# Designing a minibinder against the HigB-2 toxin

The site considered here on the toxin HigB-2 from Marinococcus mixes two kinds of chemistry. Leucine, isoleucine and phenylalanine side chains lie among lysines, arginines and glutamates, so a binder must cover nonpolar surface without stranding the charges beside it. Our binder is a helical protein of 79 residues.

Target sequence: MHREFIYTPTFDKRWERLKLSDTDLRELEQLLLEDPERGDTETGTGGIKKMRFAPSRSNQGKSGSYRVVYLNIPVTDRTICILIFTKSEQASLSKEEKNELKKLSIQLKQLYGQQ

Starting binder: MDEEESRELREEFRKDYEKYYKKADPKKKKKLEEHKKDFEKKLKKYEKKAKKDPKGRLLAFLLLRILNYIFFQEIRKEE

Co-folded model of the target and the binder:
């Protein structure tokens, strides 16, 4: 299975701030390679998904439970990792935030869904 | 988190805006100006709310940062 992973600068910055490693990122990528549709679709967002992510090395006395927001674009075999946050940072997405995510999904499909 | 993230977002926007505005033809300048107006309106709204609910404002700032990134990627492709 061959899939291109695209990371927003916001995702990269959050990954660094959360002190997640390249090894952790390979684990996330493997999960998405096994099942790109594994997360739950956020209703009203144009197909944006949210999944739980718990890297195996996060066990040094801390819960490493994270949420990853992503968009899968099957026509070009691309997965765009949009945001990551901790469970404690999670709030329910407001209607305004869902509308903004819907606009984002359209823009991402235009940018990365063309062959 | 809020004030520093807001400051970073404002600076990132200003740098990108300045970069592309210098090179832009009149149609692209208008597009950039409209986006700037929308961005500033949203940012002021979110900054105001951040004093009441910093956790909820983090997600809004992150989304706005992503939307700006995508906007400028689209502008770059048109060049």
């Amino acid at each position: 299975m061959h899939r291109e992973f695209i990371y927003t600068p916001t995702f990269d910055k959050r990954w660094e701030r959360l002190k997640l490693s390249d090894t952790d990122l390979r684990e996330l990528e493997q999960l998405l390679l096994e099942d790109p549709e594994r997360g739950d679709t956020e209703t009203g967002t144009g197909g944006i998904k949210k999944m739980r992510f718990a890297p195996s090395r996060s066990n040094q006395g801390k819960s490493g439970s994270y949420r990853v927001v992503y968009l899968n674009i099957p026509v070009t075999d691309r997965t765009i990792c949009i945001l990551i946050f901790t469970k404690s940072e999670q709030a329910s997405l407001s209607k305004e935030e869902k509308n903004e995510l819907k606009k984002l999904s359209i823009q991402l499909k235009q940018l990365y869904g063309q062959q | 988190m809020d004030e520093e993230e807001s400051r970073e977002l404002r600076e990132e926007f200003r740098k990108d805006y300045e970069k592309y505005y210098k090179k832009a033809d009149p149609k692209k300048k208008k597009k950039l100006e409209e986006h700037k107006k929308d961005f500033e309106k949203k940012l002021k709204k979110y900054e105001k709310k951040a004093k009441k609910d910093p956790k909820g404002r983090l997600l809004a700032f992150l989304l706005l940062r992503i939307l700006n990134y995508i906007f400028f990627q689209e502008i770059r492709k048109e060049e």

All structures and outcomes described here are model predictions, not experimental results.

Initially, the binder's helix 3 supplies most of the contact, lying across target strand residues I82, L83 and F85 and helical residues such as T10, L101 and L104. Glutamates on binder helix 1 pair with target K13 and R17, and lysines on helix 2 pair with target E96 and E100. Every mutation is made in the binder, and each trial is compared with the incumbent, the best design so far.

## Trial 1

Y46->K/L63->M/L67->V appears to have essentially no effect on predicted binding. On helix 3, M63 keeps the leucine's contact with target L101 but trades L83 and E97 for E100. The shorter V67 lets go of target E100 and L104, while K46 on helix 2 loses the tyrosine's faint touch on target E96. Binder Y69 gains a hydrogen bond to target Y112, which may offset these losses. The starting design remains the incumbent.

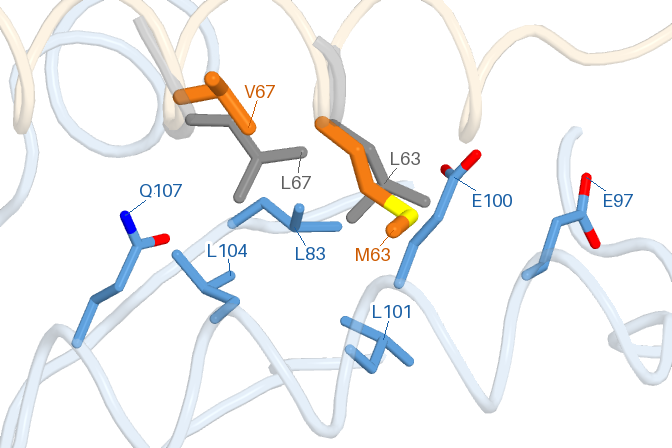
L63->M and L67->V near target L83, E100, L101 and L104, with old side chains in gray, new ones in orange and target residues in blue. Throughout, dashed lines are the polar contacts of just the one model drawn; the text counts only contacts that most of the models share.

## Trial 2

Benchmarked against the incumbent, the L59->Y/R65->F/I70->R variant ranks lower for predicted binding. These helix 3 positions originally meet target F85, T10 and the Q107/L108 pair, respectively. The variant cannot be placed reliably, so its contacts are unknown. Crowding by the new rings or a charge beside target L108 could be responsible. The mutations are discarded.

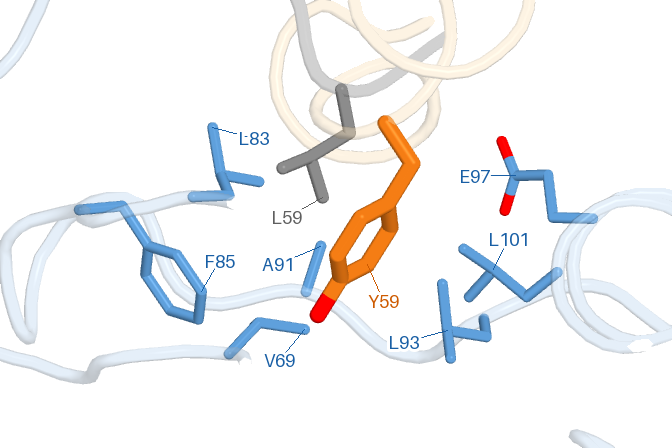
L59->Y with target L83, F85, A91 and L93.

## Trial 3

What is modeled here is L58->K/L63->Q, and it appears to impair binding. Binder L58 lay against target E89, and L63 against L83, E97 and L101. A lysine might seem a natural partner for E89, but no dependable complex emerges. Putting a polar amide between target leucines is one plausible cost. Both leucines stay.

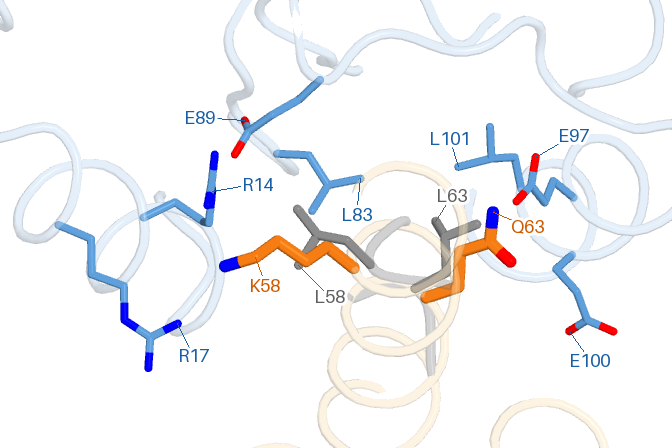
L63->Q and L58->K, laid onto the earlier design's pose, with target L83, E89, E97 and L101.

## Trial 4

Variant Y46->H/I70->K behaves in the model as a compromised binder and is dropped. Its placement is again uncertain. Binder Y46 only grazed target E96, whereas I70 rested against Q107 and L108. Both variants with a positive charge at position 70 have lost ground, suggesting a preference for a nonpolar side chain, although neither tests that mutation alone.

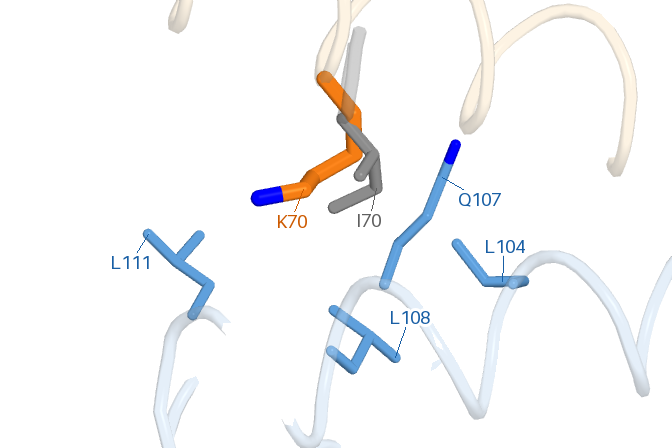
I70->K with target L104, Q107, L108 and L111.

## Trial 5

Should I66->V be made, recognition of the target is predicted to improve greatly. Valine, one methylene smaller, touches the same target residues in the middle of the site: T10, I82, L83 and L104. Nearby, binder I70 now reaches target L104, and E74 hydrogen-bonds to Q107, although binder E8 loses its salt bridge to target R17. The likely explanation is that isoleucine was slightly too large and valine lets helix 3 seat better. This single mutation gives the new incumbent.

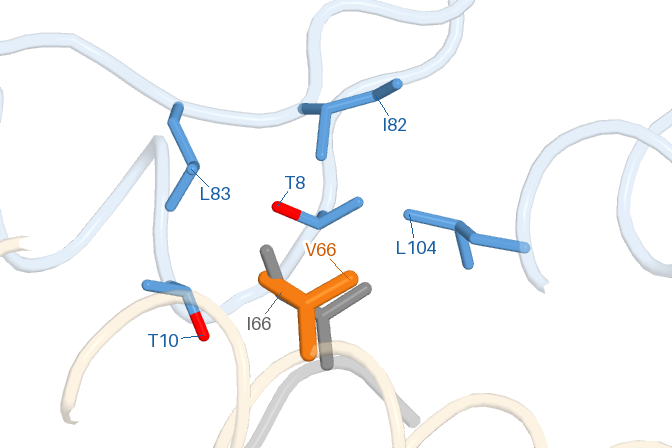
I66->V with target T10, I82, L83 and L104.

## Trial 6

E8->M/I70->L appears to impair predicted binding, and the incumbent stands. On helix 1, E8 had been paired with target K13, whereas methionine merely leans on R17. I70 had spanned target L104, Q107, L108 and L111, but leucine retains only Q107, and binder E74 loses its hydrogen bond there. Because leucine and isoleucine are isomers, this retreat suggests that shape matters at position 70 as well as hydrophobicity.

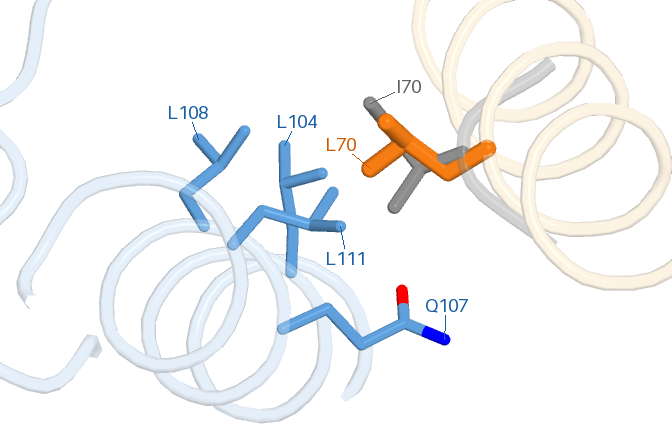
I70->L with target L104, Q107, L108 and L111.

## Trial 7

The E8->R/K77->W variant ranks below the incumbent for predicted binding. At the end of helix 3, tryptophan makes fuller contact with target L111 than lysine did, but binder E74 loses its own contact with that leucine. R8 gives up the salt bridge to target K13 and brings a positive charge close to R17. Repulsion may outweigh any added packing. Neither mutation is kept.

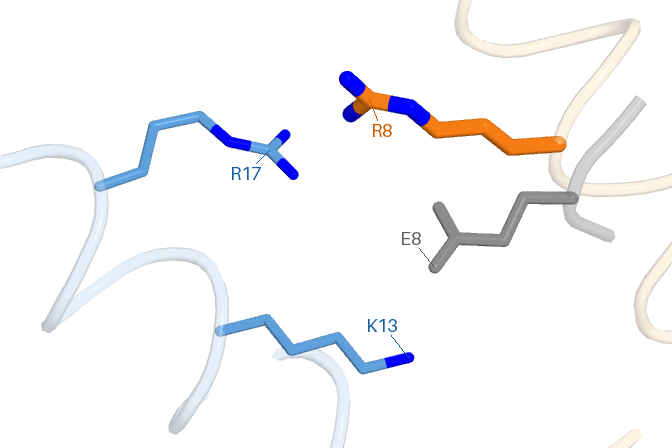
E8->R with target K13 and R17.

## Trial 8

Here G56->K/E74->L is modeled, and it appears to enhance binding. Leucine at 74 sacrifices the glutamate's hydrogen bond to target Q107 but lies against Q107, Q110 and L111, and binder Q73 joins it on L111. Nonpolar coverage plausibly suits this stretch of target helix. K56 has no lasting contact, where glycine just brushed target A91, but it could help by stabilizing helix 3. Both pass into the new incumbent.

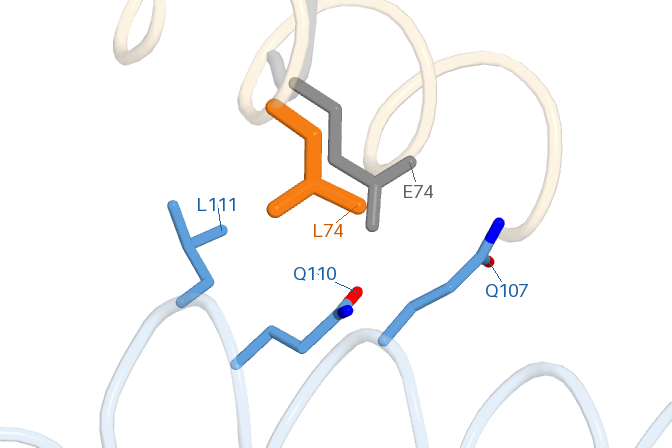
E74->L with target Q107, Q110 and L111.

## Trial 9

Variant A60->Y/L63->Y is predicted to be a poorer binder and is set aside. Y60 hydrogen-bonds to target E97, which alanine hardly reached, and Y63 hydrogen-bonds to E100. However, position 63 leaves target L101 for L104, binder V66 loses target L83, and the salt bridge from binder K42 to target E100 breaks. The bulky rings seem to gain polar contacts at the expense of the existing fit.

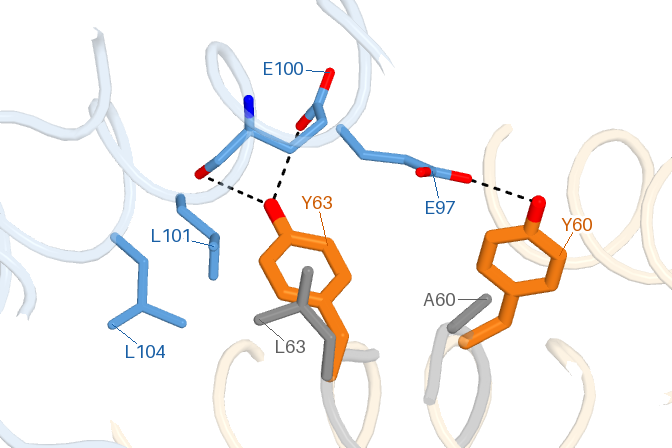
L63->Y and A60->Y with target E97, E100, L101 and L104.

## Trial 10

With A60->W/L63->Q, recognition of the target is expected to deteriorate severely, so the incumbent is unchanged. The model finds no trustworthy arrangement of the complex. Tryptophan may be too large for the space beside target E97, and glutamine replaces a leucine that lay against target E100 and L101. This fits trials 3 and 9, but cannot apportion the damage.

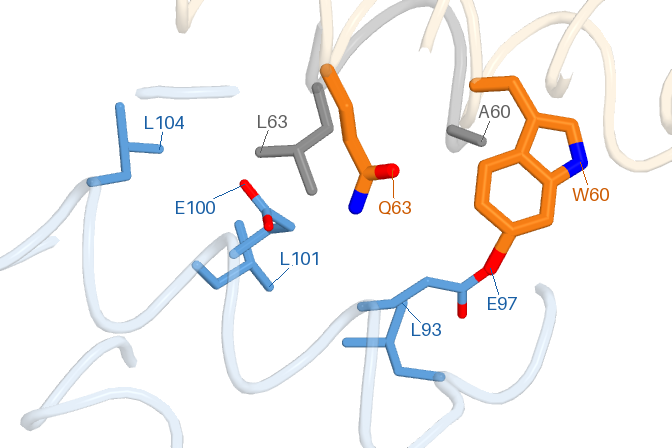
L63->Q and A60->W with target L93, E97, E100 and L101.

## Trial 11

E8->S/L62->N appears to leave predicted binding about the same, and the incumbent is retained. S8 loses the salt bridge to target K13, and N62 keeps target T10 while releasing R14 and L83. New helix 2 contacts, from K42 to target E100 and K45 to E96, may compensate. The E8 salt bridge thus looks dispensable, so its loss alone probably does not explain trials 6 and 7.

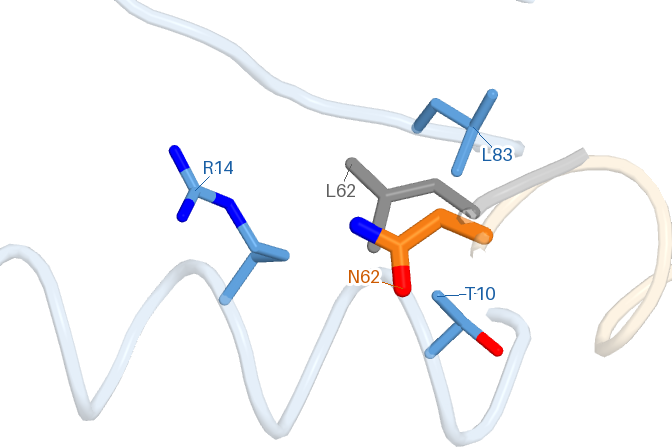
L62->N with target T10, R14 and L83.

## Trial 12

Measured against the incumbent in the model, L67->I/Y69->D ranks higher for binding and takes its place. I67 preserves the leucine's contacts with target E100 and L104. D69 still touches target P9, as tyrosine did, and adds hydrogen bonds to both the backbone and side chain of T10. A carboxylate is well suited to the exposed backbone NH groups at the start of a helix, which may explain the gain, though I67 could share the credit.

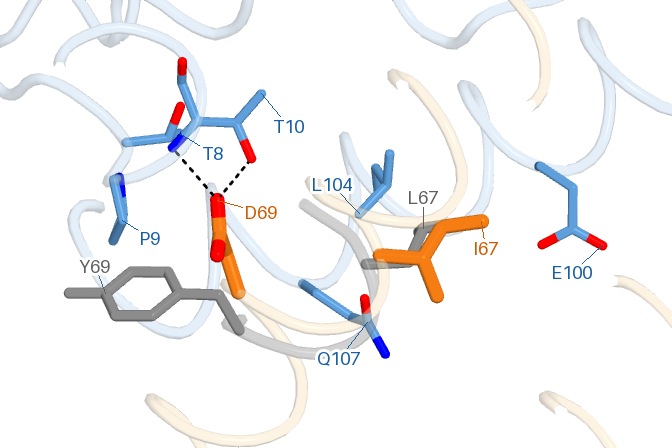
L67->I and Y69->D with target P9, T10, E100 and L104.

## Trial 13

The modeled combination R57->A/A60->G/R65->M appears to enhance binding and becomes the incumbent. M65 keeps the arginine's contact with target T10 while removing a positive charge near K13 and R17. Relief of repulsion is a reasonable inference, although phenylalanine also removed that charge in trial 2, amid other changes and without benefit. Position 57 remains out of contact, and G60, like alanine, only skims target E97. Binder Y46 gains a hydrogen bond to that glutamate.

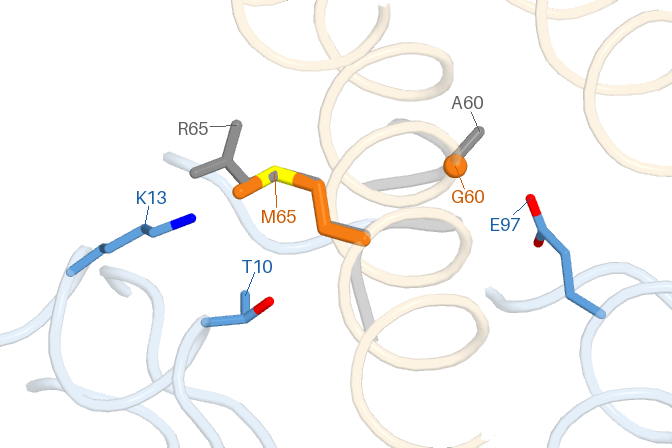
R65->M and A60->G with target T10, K13 and E97.

## Trial 14

Variant E5->Q/K56->Q behaves in the model much like the incumbent and is not adopted. Q5 on helix 1 loses the salt bridge to target R17, while Q56 is as marginal to target A91 as lysine was. Exposed ion pairs compete with water, which may be why this one seems to contribute little.

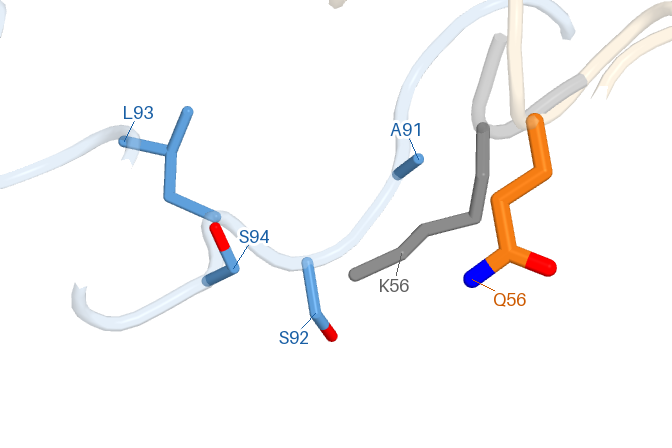
K56->Q with target A91, S92 and L93.

## Trial 15

Should L59->I/D69->Y be made, predicted recognition will continue largely unaltered, so the incumbent stays. I59 keeps target F85 and exchanges A91 for Q90 and E97. Restoring Y69 retains target P9 but removes the hydrogen bonds to T10. Either I59 compensates, or those bonds matter less than trial 12 suggested.

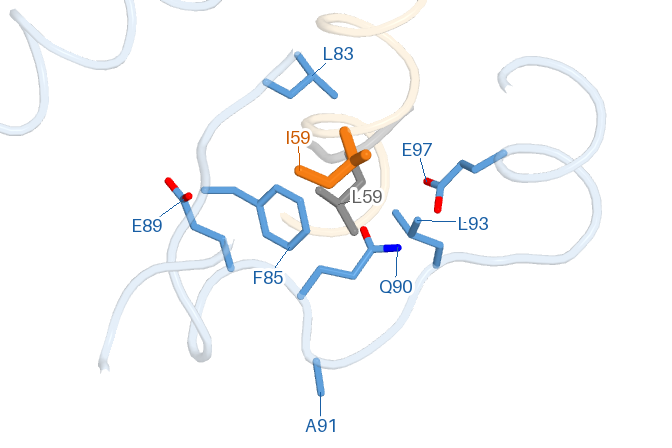
L59->I with target F85, Q90, A91 and E97.

## Trial 16

L9->A/K77->Q appears to improve predicted binding, and both mutations are kept. Position 9 on helix 1 makes no persistent target contact before or after. K77 lightly touched target Q110 and L111, and glutamine just reaches L111. Elsewhere, the hydrogen bond from binder Y46 to target E97 disappears. The contacts do not explain this gain.

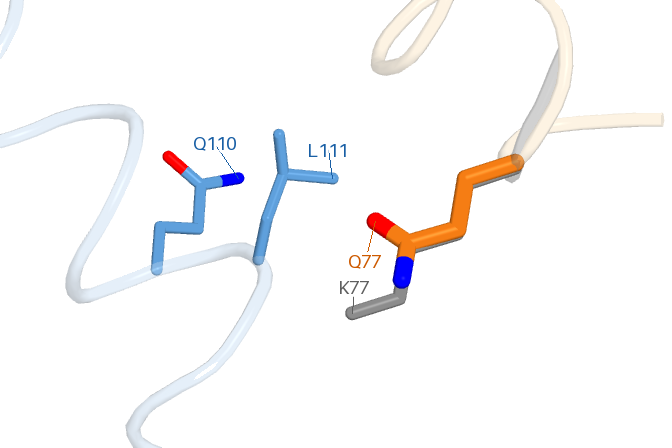
K77->Q with target Q110 and L111.

## The final design

The trial 16 variant is the best overall. It is predicted to bind far better than the starting design, with a confidently modeled interface, and carries L9->A/G56->K/R57->A/A60->G/R65->M/V66 in place of I66, together with L67->I/Y69->D/E74->L/K77->Q.

Final binder: MDEEESREAREEFRKDYEKYYKKADPKKKKKLEEHKKDFEKKLKKYEKKAKKDPKKALLGFLLLMVINDIFFQLIRQEE

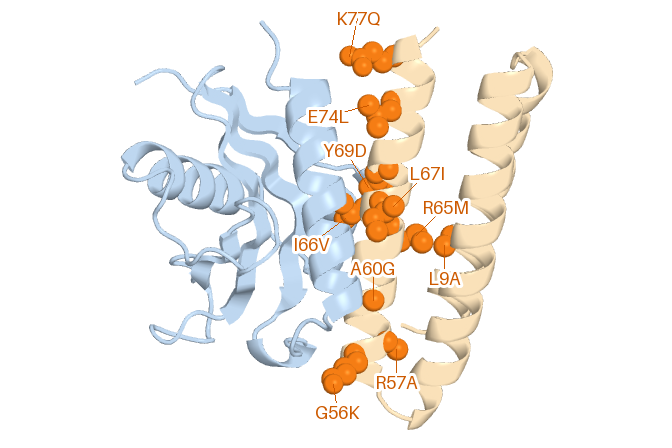
The final complex, with the target in pale blue, the binder in pale orange and side chains that differ from the start as orange spheres.

## What this target wants

The predictions favor a closely fitted, mostly aliphatic face on binder helix 3. The clearest preference is for valine over isoleucine at 66, against target T10, I82 and L104. Around it, the favored designs have isoleucine at 70 against target L104 and L108, leucine at 74 against L111, and leucine at 63 against L101. Binder position 59 accepts leucine or isoleucine, 67 carries isoleucine, and 60 stays small. Beside target T10, the models favor an uncharged methionine at 65 and a hydrogen-bonding aspartate at 69, although neither is tested alone and tyrosine remains viable at 69.

At the rim, the best design keeps acidic helix 1 residues facing target K13 and R17 and helix 2 lysines facing E96 and E100, though the salt bridges from binder E5 and E8 each seem expendable. The combinations that fare poorly argue against large aromatics at 60 or 63, glutamine at 63, a positive charge or even leucine at 70, and arginine at 8 facing the target's basic patch.